Reading a Nanobody Interface on a HEAT Repeat Protein

A binding site that is greasy in the middle and charged around the edge sets a binder two tasks at once. Oily side chains must cover the nonpolar patch, while charged ones must meet partners of opposite sign, because a buried charge without a partner is costly. The target here, a HEAT repeat domain-containing protein from Thermodesulfobacteriota, poses that problem with leucines, valines and alanines set among glutamates and an arginine. The binder is a nanobody, a single antibody domain that reaches its target mainly through three loops, CDR1, CDR2 and CDR3. Residues are numbered sequentially along each chain shown.

Target sequence: MGSRAIKARVLELLRGQDLGPMRHELALLPPKDAVNALFPLICREEPSLRWRAITCMGEAVARLAEIEMEEARIVMRRFLWSLNDESGGIGWGVPEALAESMCHHPVLAKEYAHMLISYMREDGEEICQDGNYIEHPLLQRGVLWGMARLSGCRPELLREKGAGADIPPYLHTKDAETRASAIVACGNLYLTATEATLRQLALDSAPVTLYGEGKFQTTTVGELAQAALERMNE

Starting nanobody: EVQLVESGGGVVQPGGSLRLSCVASRIDFILKHVAWYRQTPGNQRDWLATIYLLLPDRYADSVKGRFTVSRDNAKNTVYLQMNSLRPEDTALYYCRDVITDYWGQGTLVTVSS

The two are predicted to dock like this:
């Protein structure tokens, strides 16, 4: 099957109705071919297509890592380069794809989680210049979604890397989706120091739609803050 | 104004399985964060598990590995799958909406020979 045919097949599968059969069929493709076909789709404007591509990309990168780890590392570095100011692109969908890949493969998580965390950080003291702060609202939204995703699948790793200190400032951002992702991460990491802020956010009626568990989930910032508080106190 | 409704209770032998369902009395009330409890005569209600929207589910140690929460958003229904049931699981089982504190009236589960 040629490269154009694989790209056409992947696009057809992502536009199907059933998530389970779609993922099954994509898993039958050689993982490197699947990754290459998915790469242009993780940034598409159509949300259903973009999020299905992000989901499948994480799975395909993890399958590639199981077969040939260095090829998966090359893909991870392509993601990182896509977020570089000099790449000429915006890198939309890339923080999400990084997080999905790390959720599906523990070695990739151990090696690359620090990079996703770094996008939340300004450059620090001279010795600890580990910040690669991303200001662009769409990318920042993706970074916080990625942190929420990782906090669910790799909470111990994120605690070990000190991510709990980086997340709370994002509870105050103007973008409701970014605030919602920060709330999820606070709840998943049990960041009890944020309880007072979360109680204030419980009054925030801003509607949000977030991708999770294979679907778009509609709620409000306030409802999510209440749920996170409940989870922390149980 | 809103009542939750549990169903799926019944009599089952030790080692058996049951699936409980939780729905809302009003079609326009969307279940998002739902907790399951059980109560035996003379005791307080015990928390068992909670399913969250966008946050990981939680389980009490007494049921972890045996009980699973899940949802079907198309049916606006939350489930409690109970496997490897024991006589001590005999209780009245309730669901509760975490945000509004609406409760159901409960469904009885009896595990006996």
């Amino acid at each position: 099957m040629g490269s154009r045919a694989i790209k056409a097949r992947v696009l057809e599968l992502l536009r199907g109705q059933d998530l389970g059969p779609m993922r099954h069929e994509l898993a039958l493709l050689p993982p490197k071919d699947a990754v290459n076909a998915l790469f242009p789709l993780i940034c598409r404007e159509e949300p259903s297509l973009r999020w299905r591509a992000i989901t499948c990309m994480g799975e395909a990168v993890a399958r590639l890592a199981e077969i040939e780890m260095e090829e998966a590392r090359i893909v991870m570095r392509r993601f990182l380069w896509s977020l570089n100011d000099e790449s000429g692109g915006i890198g939309w969908g890339v923080p999400e794809a990084l997080a999905e890949s790390m959720c599906h493969h523990p070695v990739l998580a151990k090696e690359y989680a620090h990079m996703l965390i770094s996008y939340m950080r300004e450059d620090g003291e001279e010795i600890c210049q580990d910040g690669n702060y991303i200001e662009h609202p769409l990318l920042q939204r993706g970074v916080l979604w990625g942190m929420a995703r990782l906090s669910g699948c790799r909470p111990e790793l994120l605690r070990e890397k000190g991510a709990g200190a980086d997340i709370p400032p994002y509870l105050h951002t103007k973008d409701a989706e970014t605030r919602a992702s920060a709330i999820v991460a606070c709840g998943n990491l049990y960041l009890t120091a944020t309880e007072a802020t979360l109680r204030q956010l419980a009054l925030d009626s801003a509607p949000v739609t977030l991708y999770g568990e294979g679907k778009f989930q509609t709620t409000t910032v306030g409802e999510l803050a209440q749920a996170a508080l409940e989870r922390m106190n149980e | 104004e809103v009542q939750l409704v549990e169903s799926g209770g019944g009599v089952v032998q030790p080692g058996g399985s049951l699936r409980l369902s939780c729905v809302a009395s009003r079609i326009d009330f969307i279940l998002k964060h739902v907790a399951w409890y059980r109560q035996t005569p003379g005791n307080q209600r015990d928390w068992l598990a909670t399913i969250y929207l966008l946050l990981p589910d939680r389980y009490a140690d007494s049921v972890k590995g045996r009980f699973t929460v899940s949802r079907d958003n198309a049916k606006n229904t939350v489930y409690l799958q109970m496997n490897s049931l024991r006589p001590e699981d005999t209780a009245l089982y309730y669901c509760r909406d975490v945000i509004t504190d609406y409760w159901g009236q409960g469904t009885l589960v009896t595990v006996s020979s």

All structures and contacts described here are computed models, and a calculation, not an experiment, judged whether each replacement helped, hurt or left binding unchanged.

In the starting model, CDR2 supplies most of the nonpolar cover. Binder L54 lies against target L210, Q217 and L224, and binder L55 against V184, G187, A227, A228 and R231. Charged binder residues work around them: K32 pairs with target E223, R58 with E234, and R96 with E230. This design was the first parent; later trials start from whichever design was then the best.

The first trial combined K32N in CDR1 with R58Y in CDR2. K32 had formed a salt bridge with target E223; R58 had bridged E234 and lain against R231. The pair was strongly disfavored by the calculation, and the parent stayed. The model no longer placed either new side chain reliably. Both replacements remove a positive charge that faced a glutamate, which may be the reason, but their effects cannot be separated here.

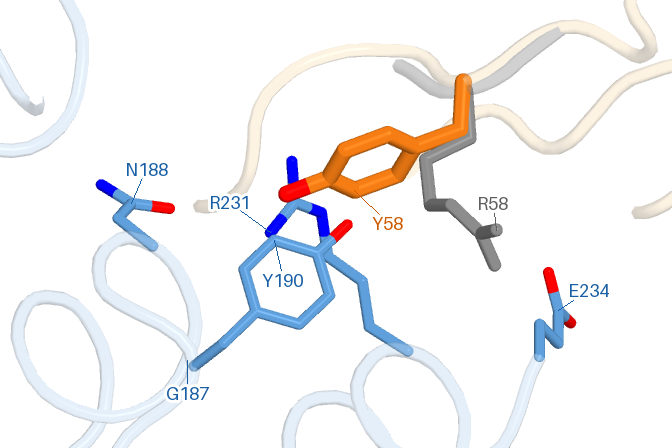
R58Y, laid onto the earlier design's pose, with the old side chain gray, the new one orange, and target residues G187, N188, Y190, R231 and E234 blue. Dashes in these pictures mark polar contacts in a single prediction; the text follows the consensus of the predictions, so the two can differ.

The second trial made H33F in CDR1. H33 had rested on target A227 alone. Predicted binding was far stronger, and H33F was carried into the new parent. F33 touched E223 and L224 as well as A227, while contacts from L53 to Q217 and T219 thinned. A larger, less polar ring probably suits this partly greasy surface better than histidine.

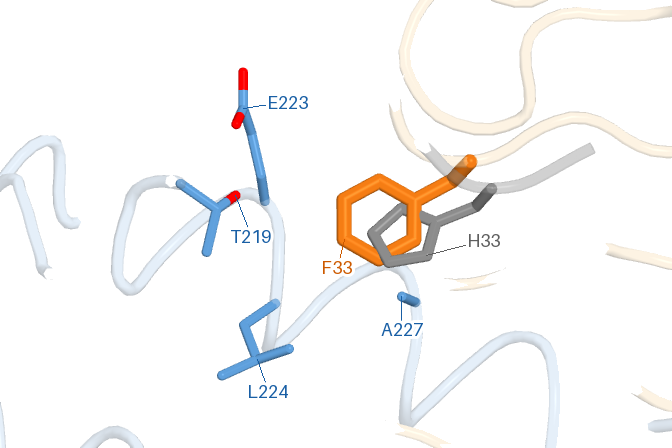
H33F beside target residues T219, E223, L224 and A227.

Next came L53W in CDR2. In the parent, L53 made only light contact with target Q217, T218, T219 and L224. The replacement was far inferior by the score, so the leucine was kept. No dependable placement emerged for W53. Tryptophan's bulk is a plausible cause, since the leucine it replaced is much smaller.

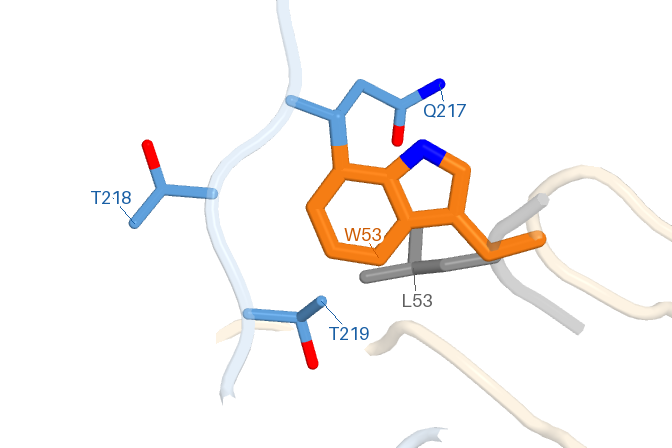
L53W beside target residues Q217, T218 and T219.

The fourth trial paired K32Y in CDR1 with I99E in CDR3. K32 was bridging target E223, and I99 lay against E223 and Q226. The predicted effect was strongly negative, and neither replacement was kept. The variant's contacts could not be modelled with confidence. Together the changes remove a positive charge near E223 and add a negative one, so repulsion is a likely contributor, though the shares of the two are unknown.

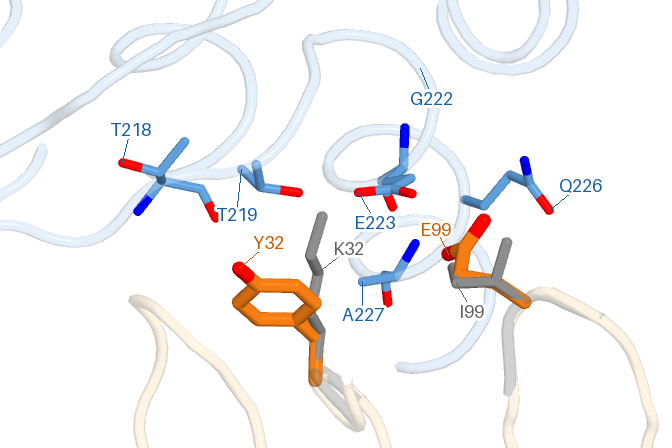
K32Y and I99E, laid onto the earlier design's pose, near target residues T218, T219, G222, E223, Q226 and A227.

K32L was then tried together with P56I in CDR2. K32 still had its salt bridge to target E223, while P56 touched N188 and made a hydrogen bond to R231 through its own backbone. This double replacement was predicted to be severely damaging, and the parent was unchanged. Neither new side chain settled into a trustworthy pose. Leucine cannot pair with E223, which may have mattered, but P56I could equally share the blame.

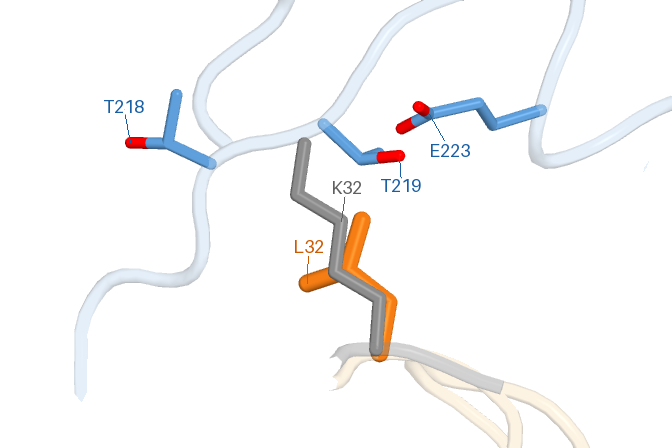
K32L near target residues T218, T219 and E223.

A single replacement, I99Y, followed in CDR3. I99 had been packed against target E223 and Q226. The calculation put the variant far below the parent, which kept its isoleucine. The tyrosine had no reliable position in the model. Its hydroxyl makes it more polar than isoleucine, and that may be poorly tolerated at this spot.

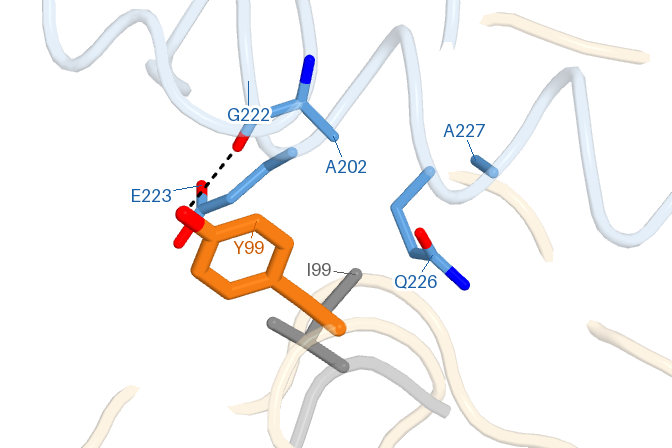
I99Y near target residues A202, G222, E223, Q226 and A227.

The seventh trial tested R58Y by itself. In the parent, R58 lay against target R231 and E234, with its charge uncomfortably close to that of R231. Even so, losing the arginine made predicted binding much weaker, and R58 remained. Y58 could not be placed with confidence. The likely reason is the lost positive charge near E234, which seems to outweigh any relief from R231.

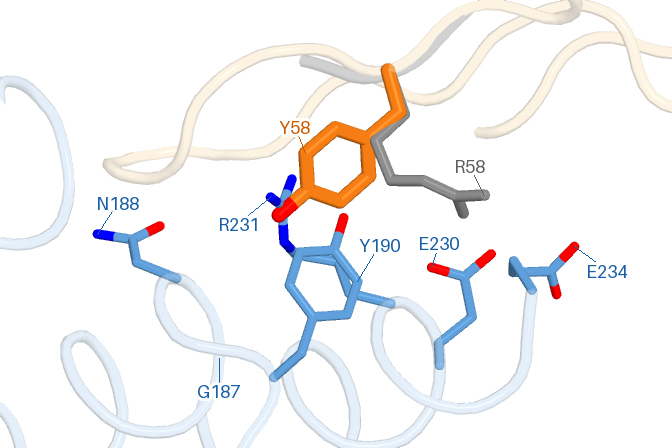
R58Y, laid onto the earlier design's pose, near target residues G187, N188, Y190, E230, R231 and E234.

Two CDR2 replacements came next, Y52M and P56V. Y52 had touched target A227 and R231 and hydrogen-bonded to E230; P56 had touched N188 and bonded to R231 through its backbone. The pair was superior by the score, a clear gain, and both entered the new parent. M52 lay against A227 and E230. V56 reached G152 as well as N188, and its backbone bonded to both N188 and R231. K32 also gained a hydrogen bond to the backbone of T218, and L53 regained its contacts with Q217 and T219. The broader contact around V56 may have helped, but the trial does not divide the credit.

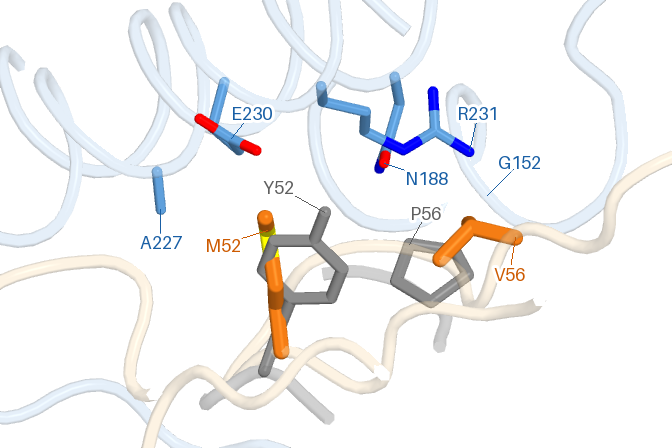
Y52M and P56V near target residues G152, N188, A227, E230 and R231.

The ninth trial joined V56F in CDR2 to V98I in CDR3. V56 had the contacts just described, and V98 rested on target E230. Predicted binding was far weaker, so both valines stayed. Yet F56 and I98 kept the listed contacts of the residues they replaced; M52 gained R231 and L53 lost T219. These small shifts do not explain so large a drop. Both side chains are bigger than valine, and crowding is only a guess.

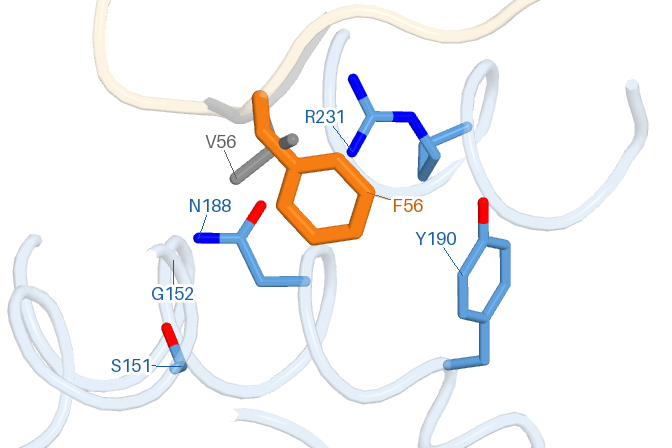
V56F near target residues S151, G152, N188, Y190 and R231.

L55F and V56G were then made together in CDR2. L55 had covered target V184, G187, A227 and R231, and V56 had covered G152 and N188. The calculation found the variant about equal to the parent, so neither was adopted. F55 touched V184, A227 and A228, whereas G56 kept only a backbone hydrogen bond to R231. Glycine has no side chain to cover the surface; a gain from the phenylalanine might have offset that loss, but this is untested.

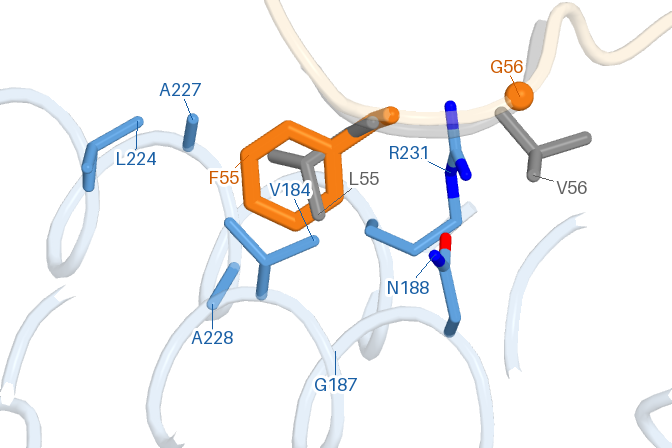
L55F and V56G near target residues V184, G187, N188, L224, A227, A228 and R231.

L54S followed, also in CDR2. L54 was in contact with target L210, Q217 and L224. The serine was heavily disfavored by the calculation, and L54 stayed in the parent. No confident set of contacts replaced those of the leucine. A small polar side chain probably cannot make up for lost nonpolar cover against L210 and L224.

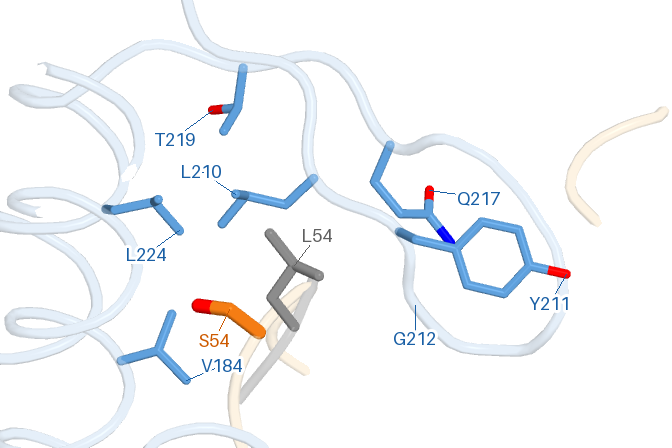
L54S, laid onto the earlier design's pose, near target residues V184, L210, Y211, G212, Q217, T219 and L224.

The twelfth trial changed CDR3 twice, with R96E and I99D. R96 had a salt bridge to target E230, and I99 lay against E223 and Q226. The predicted effect was strongly negative, leaving the parent as it was. The model found no reliable pose. Each replacement sets a negative charge close to a target glutamate, so repulsion is the natural suspicion, with the two contributions unresolved.

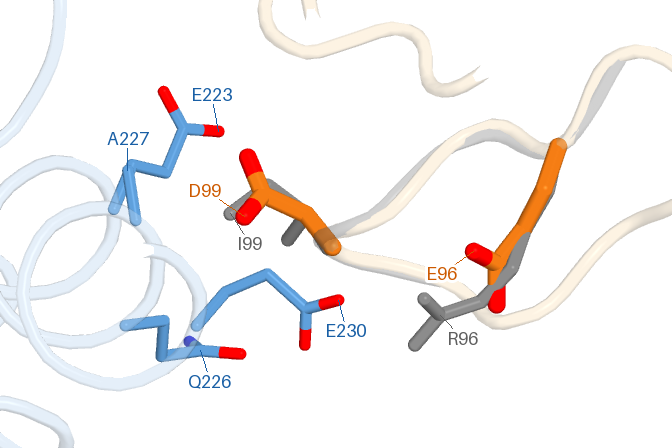
R96E and I99D, laid onto the earlier design's pose, near target residues E223, Q226, A227 and E230.

L55F returned, now with D101N in CDR3. L55 still covered target V184, G187, A227 and R231; D101 had no steady contact with the target. The combination was predicted to be advantageous, by a clear margin, and both replacements joined the new parent. F55 lay against V184, A227 and A228, and M52 gained R231, although R58 lost its salt bridge to E234. N101 still had no steady contact. The contacts do not show which replacement brought the gain.

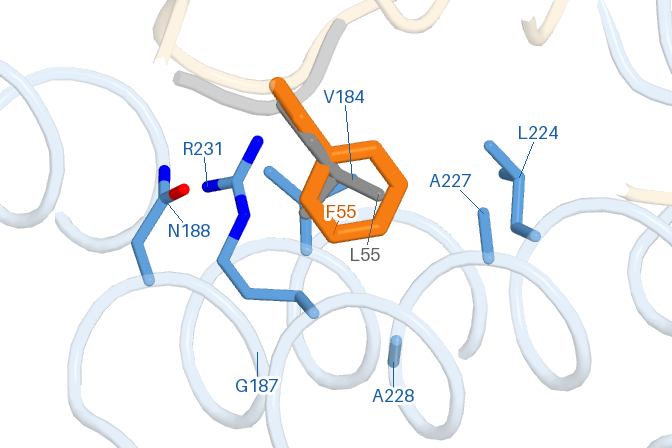
L55F near target residues V184, G187, N188, L224, A227, A228 and R231.

The next trial returned to CDR1 with F33Q. F33 had been lying against target E223, L224 and A227. The variant was far inferior by the score, and the phenylalanine was retained. Q33 made only slight contact with E223 and A227, even though F55 picked up I183 and G187. Glutamine is polar and lacks an aromatic ring, a poor exchange beside L224 and A227.

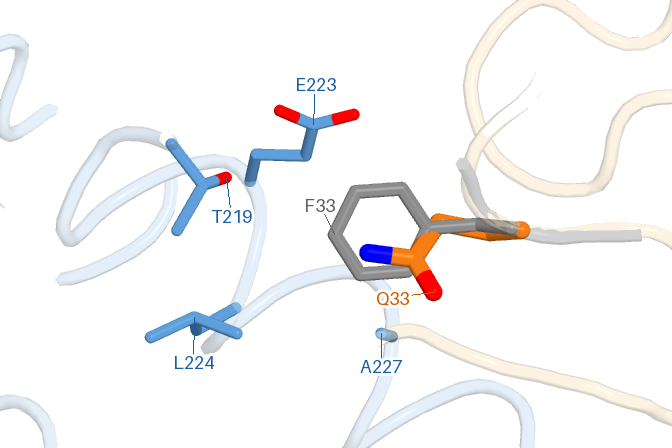
F33Q near target residues T219, E223, L224 and A227.

R58K kept the charge in CDR2 but changed its carrier. R58 had touched target Y190 and R231 and hydrogen-bonded to Y190, with its charge again near that of R231. The replacement was predicted to be tolerated, with binding about the same, and the parent kept its arginine. K58 touched Y190, R231 and E234, and its side chain bonded to the backbone of R231. Retaining a positive charge probably accounts for the tolerance.

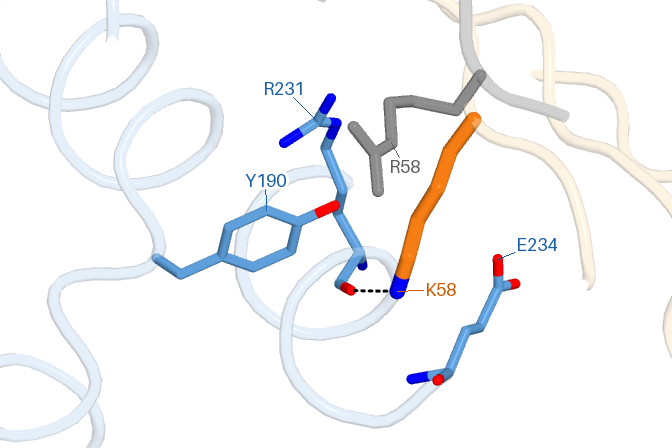
R58K near target residues Y190, R231 and E234.

In the sixteenth trial, F33L replaced the CDR1 ring with a smaller nonpolar side chain. F33 still spanned target E223, L224 and A227. Predicted binding was much weaker, and F33 stayed. L33 touched only A227, and a regained salt bridge between R58 and E234 did not rescue the variant. Greasiness alone therefore seems insufficient here; the size or aromaticity of phenylalanine appears to matter.

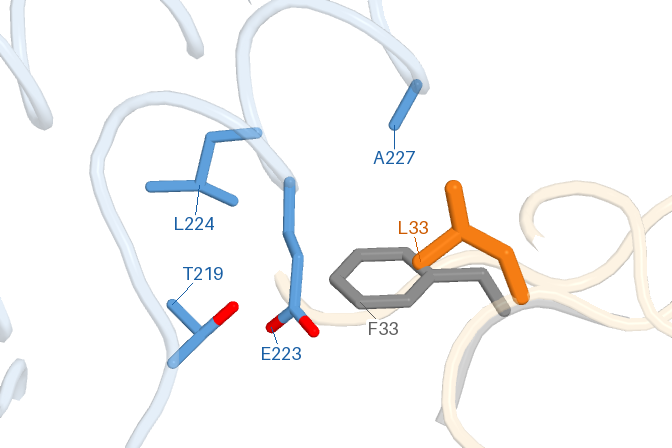
F33L near target residues T219, E223, L224 and A227.

The best design overall was the parent set by the thirteenth trial. It carries H33F, Y52M, L55F, P56V and D101N, and its predicted binding is far stronger than that of the starting nanobody.

Final nanobody: EVQLVESGGGVVQPGGSLRLSCVASRIDFILKFVAWYRQTPGNQRDWLATIMLLFVDRYADSVKGRFTVSRDNAKNTVYLQMNSLRPEDTALYYCRDVITNYWGQGTLVTVSS

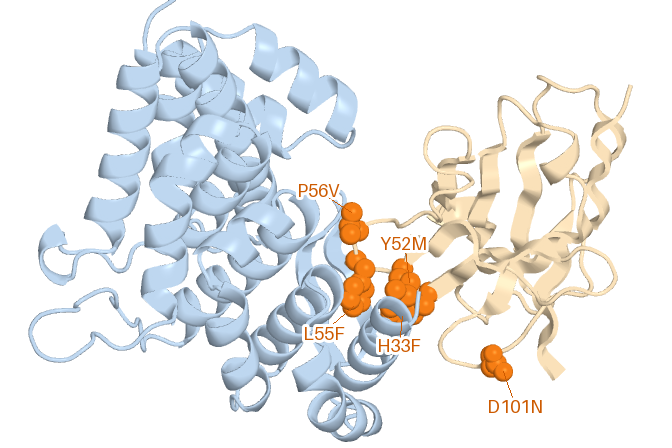
The whole final complex, with the target pale blue, the binder pale orange, and the side chains that differ from the start shown as orange spheres.

What the predictions favor is a nonpolar center held by matched charges. Binder position 33 wants a phenylalanine against target E223, L224 and A227: histidine, glutamine and leucine all scored far lower. Position 54 wants a leucine against L210, Q217 and L224, and serine is to be avoided. Position 53 favors leucine over the much bulkier tryptophan. At position 99, isoleucine is the safe choice. Tyrosine failed there alone, and the acids failed in combinations, so polar side chains look unwise.

Charge matters around that center. Position 58 needs a positive side chain near Y190, R231 and E234; arginine and lysine scored alike, while tyrosine did not serve. Keeping R96 opposite E230 and K32 near E223 and T218 is sensible, but with less certainty, since neither was ever changed alone. New negative charges facing the target's glutamates are best avoided.

The remaining lessons are looser. Methionine at 52 with valine at 56 was favored as a pair, and phenylalanine at 55 with asparagine at 101 as another. At 56, isoleucine and phenylalanine appeared only in poor combinations, and glycine in a neutral one, so valine is the best supported choice, not a proven requirement.